# Substitutions in a minibinder against an anti-sigma regulatory factor

The target was the anti-sigma regulatory factor from Actinokineospora globicatena.

Target sequence: MELRVDASHSQLPLVRTVSAAVAMRRDYDIDSIADLRLLVDEACAMLLGRAVPFGTLEVRLQVAEGGVLVRCVVPVLDEVPLERSGLGWTLVSSLAEWVRDEVRPGPVFSELVIEFGMANRTGQE

Starting binder sequence: MSEAVEARVKELAREYAGRFEDPEDFEVIAAWFRRKGLPVNQEQVEKAKPREYKRLERIFRKILEAQ

Predicted complex (target, then binder):
Amino acid sequence: MELRVDASHSQLPLVRTVSAAVAMRRDYDIDSIADLRLLVDEACAMLLGRAVPFGTLEVRLQVAEGGVLVRCVVPVLDEVPLERSGLGWTLVSSLAEWVRDEVRPGPVFSELVIEFGMANRTGQE
Amino acid sequence: MSEAVEARVKELAREYAGRFEDPEDFEVIAAWFRRKGLPVNQEQVEKAKPREYKRLERIFRKILEAQ
């Protein structure tokens, strides 16, 4: 599943809703869905401050019984790594099973990437 | 001390909970109950915000106590 939206904070409610719907179709429990919504929101928010004007936010979700893999991407003007000292990074790294970031070449702009994995805790309220 | 940490925990939980108060966010809870074949009632909807606040407090307490 892939979602592409304007790289704007106003799009985050849509991103959260789509992410929740994808996990809900796989019968994830409500606490896991809440965690996913928080993780996706924060990961995207960290990227939005770096996105080029009028850039696109790409969110890919791969949902399975054991968990979900999320990849968030925005175009950036430079190859400066994502700042890892903020509360946002701490929140994502504490709540996700794992998180990583990278900067890579893109078609027109370099791309800043955050990727995380979240385990599904089936049967918990 | 735990009092200062607790005040910061509540401050952060309030800040982050405010990000999820759009109508779409409350509809996620209702959709989950509906998909499970469970009744959706006014009490469950009204408890959604207090539940999220408590969950966020637990998350931030864990983060701040690890420092």

All structures and outcomes here are a model's predictions about the interface, and none was measured.

## The binding faces of helices 1 and 2

The first variant combined V28E + W32R in binder helix 2. V28 had rested against target A20, while W32 lay among target M24, D29, I30 and I33 and hydrogen-bonded to the backbone of target Y28. By the model, this variant was far less likely to bind than the start, which remained the working design. No reliable bound arrangement emerged. Placing charges against largely nonpolar side chains was probably costly, though the two substitutions' effects could not be separated.

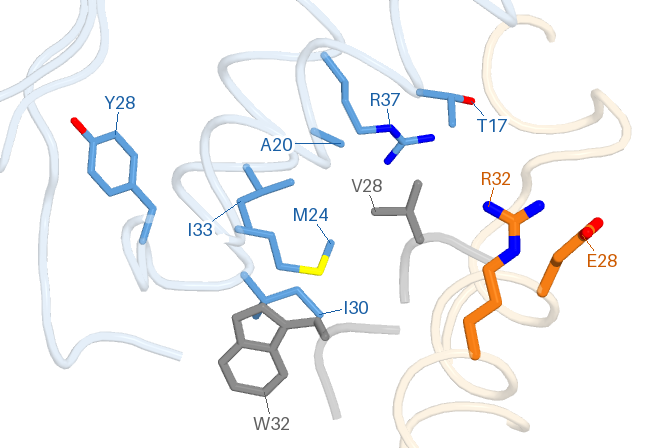
V28E + W32R laid onto the earlier design's pose, with old side chains gray, new ones orange and target residues, including A20, M24, I30 and I33, blue. Dashes in these pictures mark polar contacts in a single prediction; some don't hold up in repeat predictions, and the text doesn't count them.

Y16F removed the hydroxyl from a helix 1 tyrosine that leaned on target L87 and L91. The model judged binding less likely, and Y16 was kept. The variant could not be placed on the target with confidence. Phenylalanine should still suit leucine neighbours, so the old contacts did not explain the loss, which suggested a role for the hydroxyl itself.

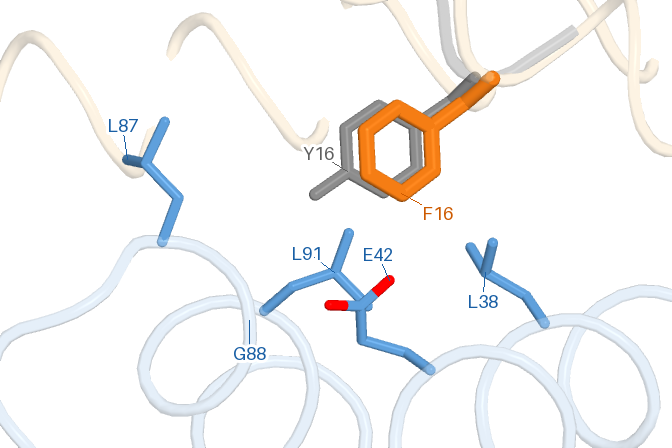
Y16F with target L38, E42, L87 and L91.

Further along helix 1, F20L replaced a ring that touched target R16, L38 and D41 with a smaller, branched side chain. This variant was predicted to be more likely to bind and became the working design. L20 kept the contacts with L38 and D41, gave up R16 and made a backbone hydrogen bond with target R37. Elsewhere, binder D22 gained a salt bridge to R37, and binder Y16 lost contact with target L87. The leucine may have let this end of the helix and the following loop settle more favorably against R37.

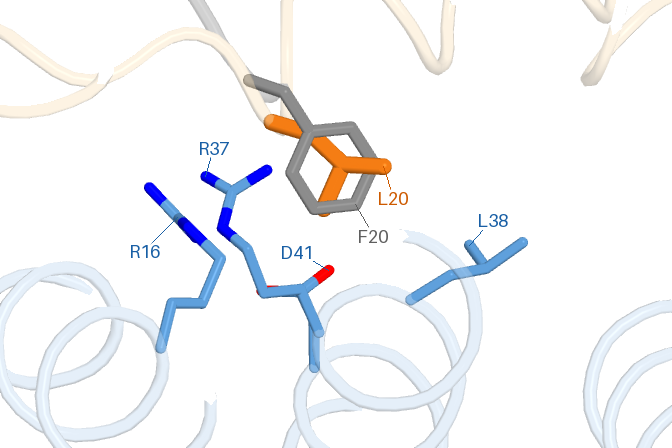
F20L among target R16, R37, L38 and D41.

## Helix 3 at the target's leucine-rich patch

I63M put a longer, more flexible side chain where the binder's isoleucine met target T90, L91 and S94. The modelled likelihood of binding stayed about the same, and the working design kept I63. M63 held those contacts and also reached target L87. Binder F60 lost its own contact with L87, while binder I59 picked up target L38. The nonpolar packing seemed to have been redistributed without a net gain.

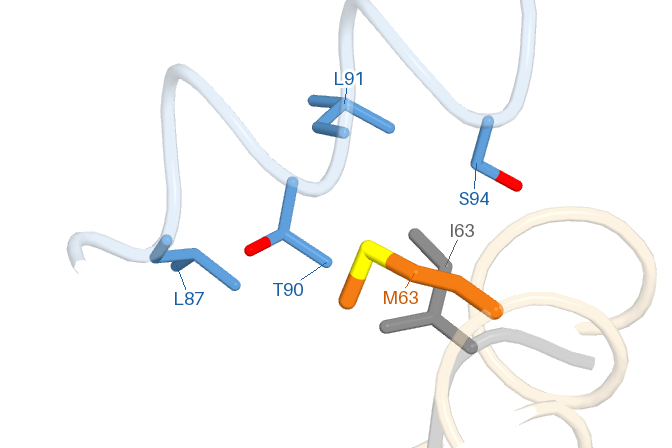
I63M beside target L87, T90, L91 and S94.

## Helices 2 and 3 around the target's acidic loop

W32K changed the binder tryptophan that, in the working design, lay against target D29, I30 and I33 and hydrogen-bonded to the backbone of target Y28. Binding became less likely in the model, so the substitution was dropped. K32 preserved the hydrogen bond but lost the packing. Binder R35 also lost its hydrogen bond to the backbone of target R25, while binder L20 gained contact with target R16. Despite the acidic residues nearby, this site apparently valued a broad ring above a positive charge.

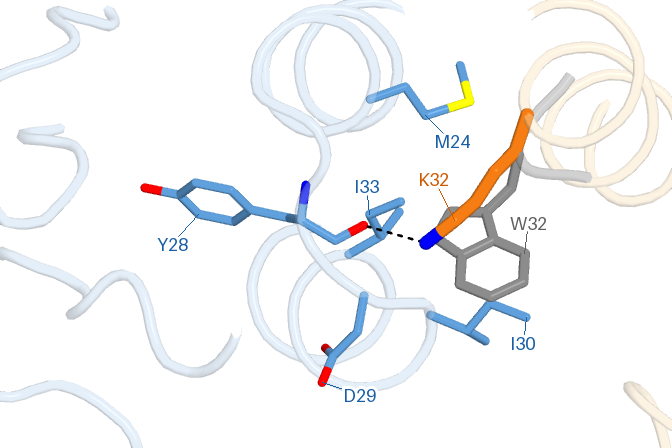
W32K with target M24, Y28, D29, I30 and I33.

R35A shortened a helix 2 arginine that ran along target M24 and R25, hydrogen-bonded to their backbones and formed a salt bridge with target D27. The model rated the variant less likely to bind, and R35 stayed. A35 made no lasting contact with the target, and a new contact between binder L20 and target R16 evidently did not compensate. Arginine probably suited the site because it could reach backbone oxygens and a carboxylate at once, which a methyl group cannot do.

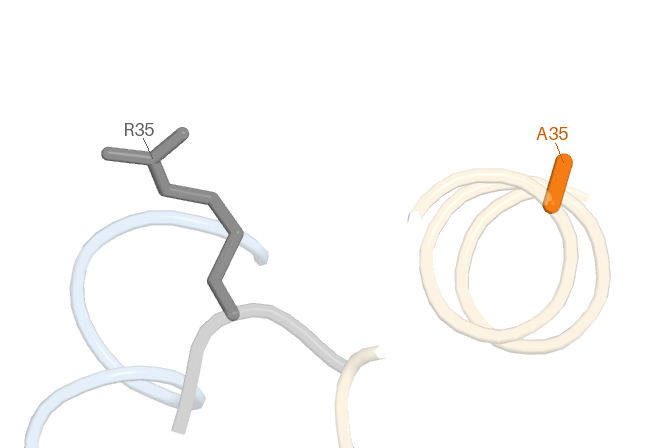
R35A, with the old binder laid onto the new pose.

In helix 3, R55K kept the positive charge of a residue that touched target D31 and A34 and paired with target D35. The variant came out far less likely to bind, by the model, and was set aside. Its position on the target was too uncertain to assign contacts. Charge alone seemed insufficient here, perhaps because arginine's flat guanidinium group offers reach and hydrogen-bonding geometry that lysine lacks.

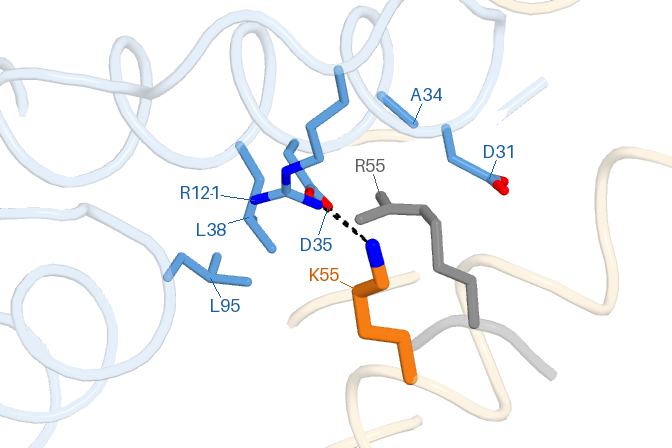
R55K with target D31, A34, D35 and R121.

K54R made the opposite exchange at the neighbouring binder position, where the lysine had no persistent target contact. By the model, the variant was about as likely to bind as the working design, which kept K54. R54 found no partner either, and binder V28 lost its contact with target A20. Either basic side chain appeared acceptable at a position that did not engage the target.

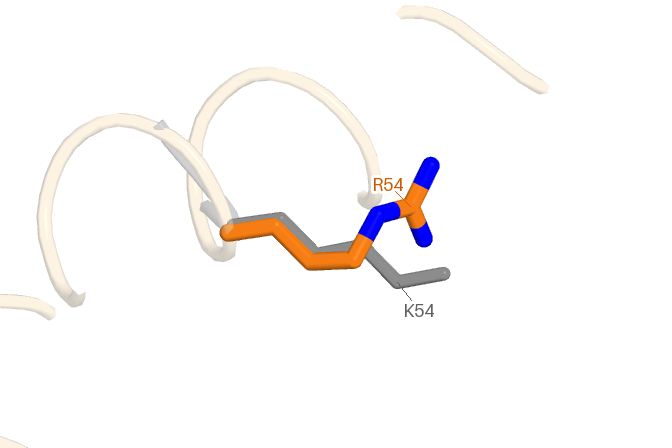
K54R, with no target residue close enough to be drawn.

W32Y + Y53F altered two aromatic residues of the binder. W32 had covered target D29, I30 and I33 and bonded to the backbone of target Y28, whereas Y53 had no regular partner on the target. The pair made binding more likely in the model, and both substitutions were carried forward. Y32 retained the packing and added target M24, but lacked the bond to Y28. F53 stayed out of contact, and binder R35 lost its hydrogen bond to the backbone of target R25. Set beside W32K, this suggested that aromatic packing at position 32 mattered more than the Y28 bond. Neither substitution was tested alone, however, and F53 could have contributed through the binder's fold.

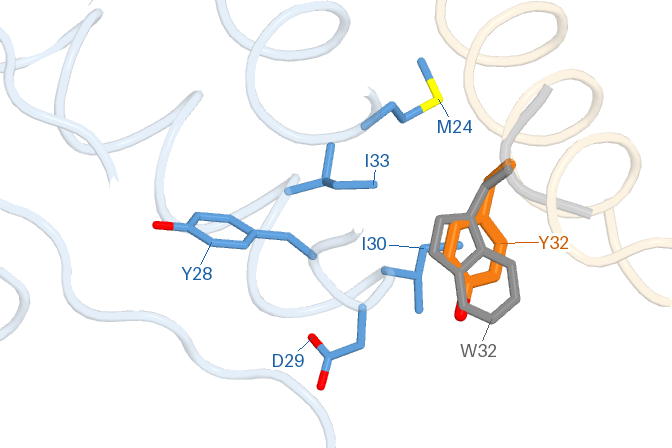
W32Y with target M24, Y28, D29, I30 and I33.

## Helix 2 and its flanking segments

E24L placed a nonpolar side chain early in binder helix 2, where the glutamate only grazed target T17. The prediction made this variant less likely to bind, and E24 was retained. L24 did settle against T17, so the contacts did not account for the decline. One possibility was that the position stayed largely exposed to water, where glutamate would be the better fit.

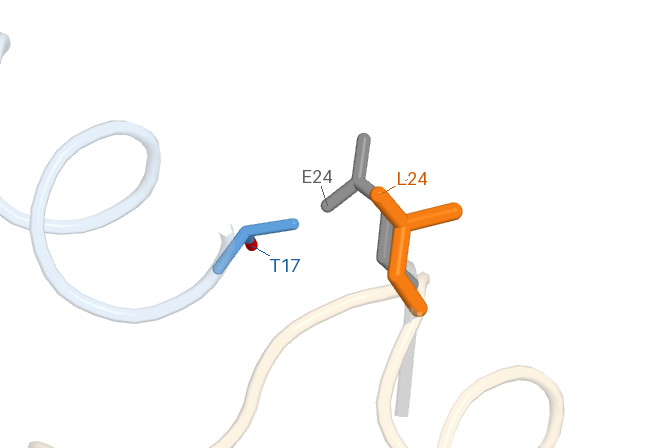
E24L next to target T17.

Y16E returned to the helix 1 tyrosine, which by now sat against target L38, E42 and L91 and hydrogen-bonded to E42. The model found binding far less likely, and the working design was unchanged. It gave no dependable structure for the complex. Glutamate removed the ring from between the leucines and presumably brought a negative charge close to E42. Together with Y16F, this suggested that the site used both the ring and its hydroxyl.

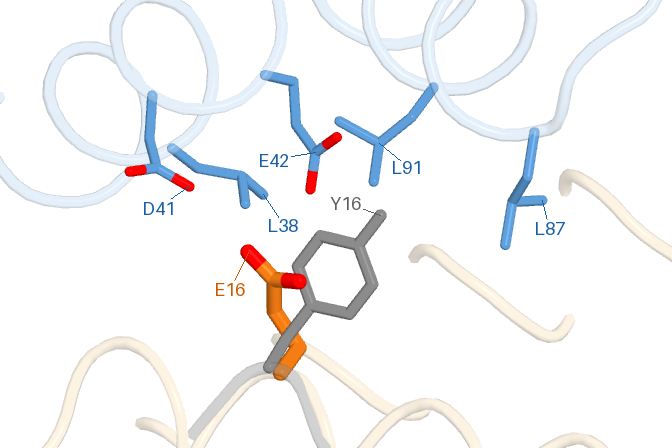
Y16E among target L38, D41, E42, L87 and L91.

V40A trimmed a valine in the binder loop after helix 2 that had no sustained contact with the target. The variant was more likely to bind, according to the model, and became the working design. A40 also stayed clear of the target, but other contacts shifted. Binder Y32 gained a hydrogen bond to the backbone of target I30, binder R35 regained its bond to the backbone of target R25, and binder R51 came against I30. Binder R55 lost contact with target A34. The effect was probably indirect, with the smaller side chain letting helices 2 and 3 sit differently around I30.

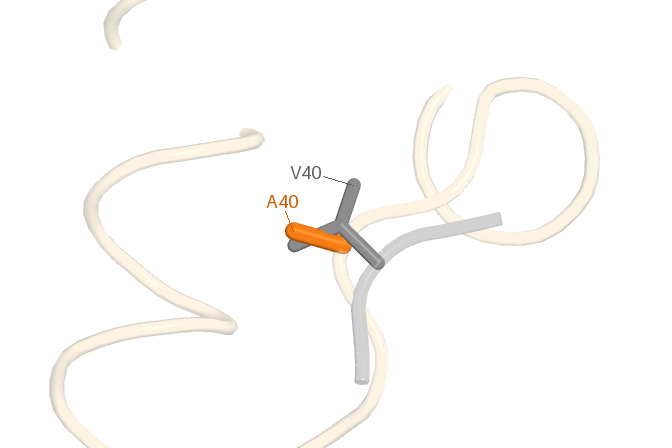
V40A, with no target residue within drawing range.

## Helix 3 near target I30, D31 and R37

R51H replaced a binder arginine that touched target I30 and formed a salt bridge with target D31. This left the design less likely to bind in the model, so R51 was kept. H51 touched D31 and hydrogen-bonded to it, but the salt bridge and the I30 contact were gone. Binder R35 also lost its hold on target R25, and binder L56 parted from target L38. Histidine, shorter and mostly uncharged, was probably a poorer partner for the aspartate.

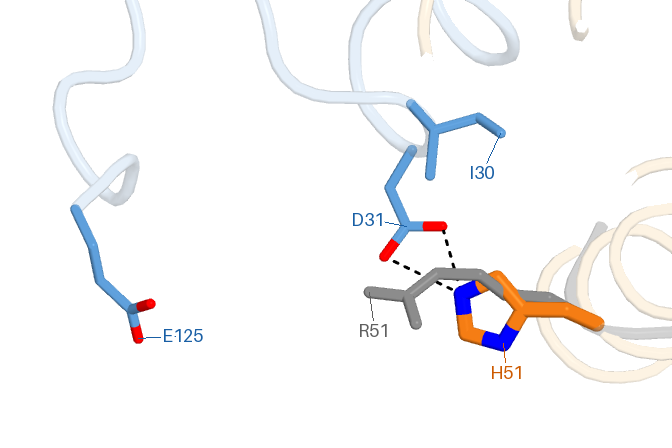
R51H with target I30, D31 and E125.

A48V enlarged a helix 3 alanine that only just reached target I30. The model ranked the variant as more likely to bind, and V48 joined the working design. The valine made fuller contact with I30, with no other contacts changing. Its extra methyl groups likely filled a small gap beside the isoleucine, which binder Y32 also touched.

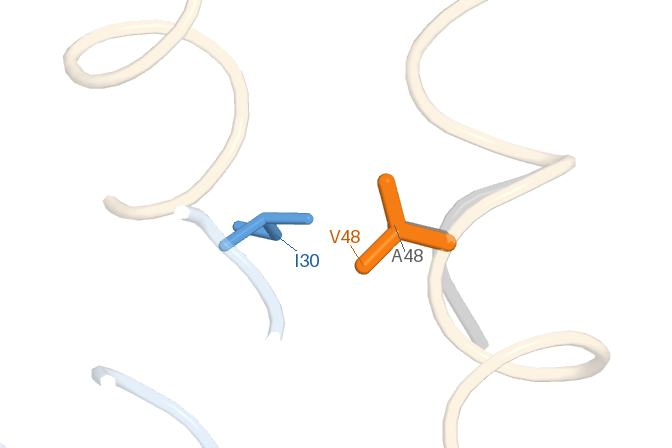
A48V beside target I30.

K49M + Q67E removed a binder lysine that sat near the similarly charged target R37 and changed the binder's terminal glutamine, which had no stable target contact. Binding was predicted to be far less likely, and neither substitution was kept. Neither M49 nor E67 engaged the target, and binder R55 no longer sat close to target R121. Relieving like-charge pairings would ordinarily be expected to help, so the contacts did not explain the result, nor could it be assigned to either substitution.

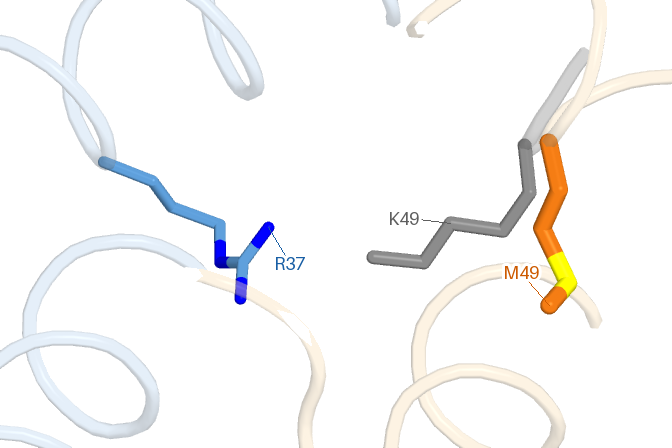
K49M with target R37.

A30K + R51H joined a substitution at a helix 2 alanine with no consistent target contact to one at the binder arginine paired with target D31. By the model, the combination was far less likely to bind, and the working design stood. No trustworthy placement was obtained. R51H had already been unfavorable alone, so losing the salt bridge probably contributed. A30K may have added to the cost, but the working design had also acquired V48 since that comparison.

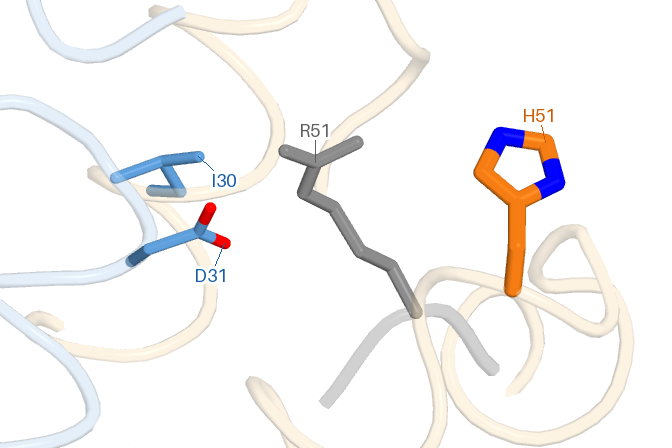
R51H near target I30 and D31, with the variant laid onto the earlier design's pose.

## The whole interface

The best design carried F20L + W32Y + V40A + A48V + Y53F. The model rated it far more likely to bind than the start and was confident in its interface.

Final binder sequence: MSEAVEARVKELAREYAGRLEDPEDFEVIAAYFRRKGLPANQEQVEKVKPREFKRLERIFRKILEAQ

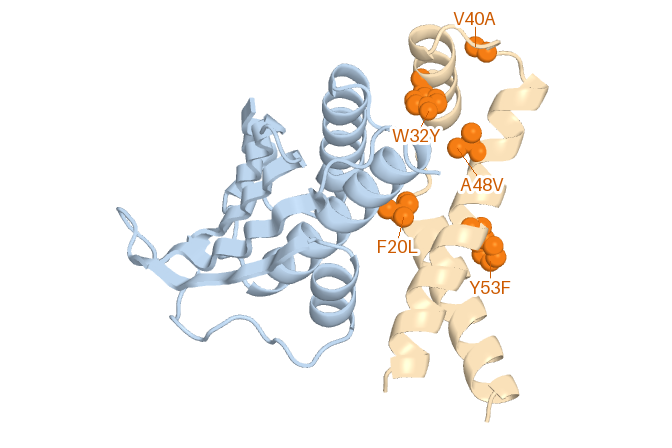
The final complex, with the target pale blue, the binder pale orange and the side chains that differ from the start as orange spheres.

The predictions favored nonpolar cover for the target patch at M24, I30 and I33, supplied by an aromatic ring at binder position 32 and valine at 48. Around that patch they favored binder arginines at 35, 51 and 55, paired with target D27, D31 and D35 respectively. On binder helix 1, they preferred tyrosine at 16, lying against target L38 and L91 and bonding to target E42, and leucine over phenylalanine at 20. Alanine was preferred to valine at binder position 40, although it did not touch the target.

Binder L12, I59, F60 and I63 covered the target's L87, L91 and L95 patch, where methionine at 63 offered no advantage. Binder R19 paired with target D41 and E42, and binder D22 and D25 with target R37, but those binder positions were never varied.

The predictions disfavored exchanging the rings at binder positions 16 and 32 for charged side chains, removing the hydroxyl at 16 and placing leucine at 24. They also went against every tested replacement of the arginines at 35, 51 and 55, even the lysine at 55 that preserved the charge.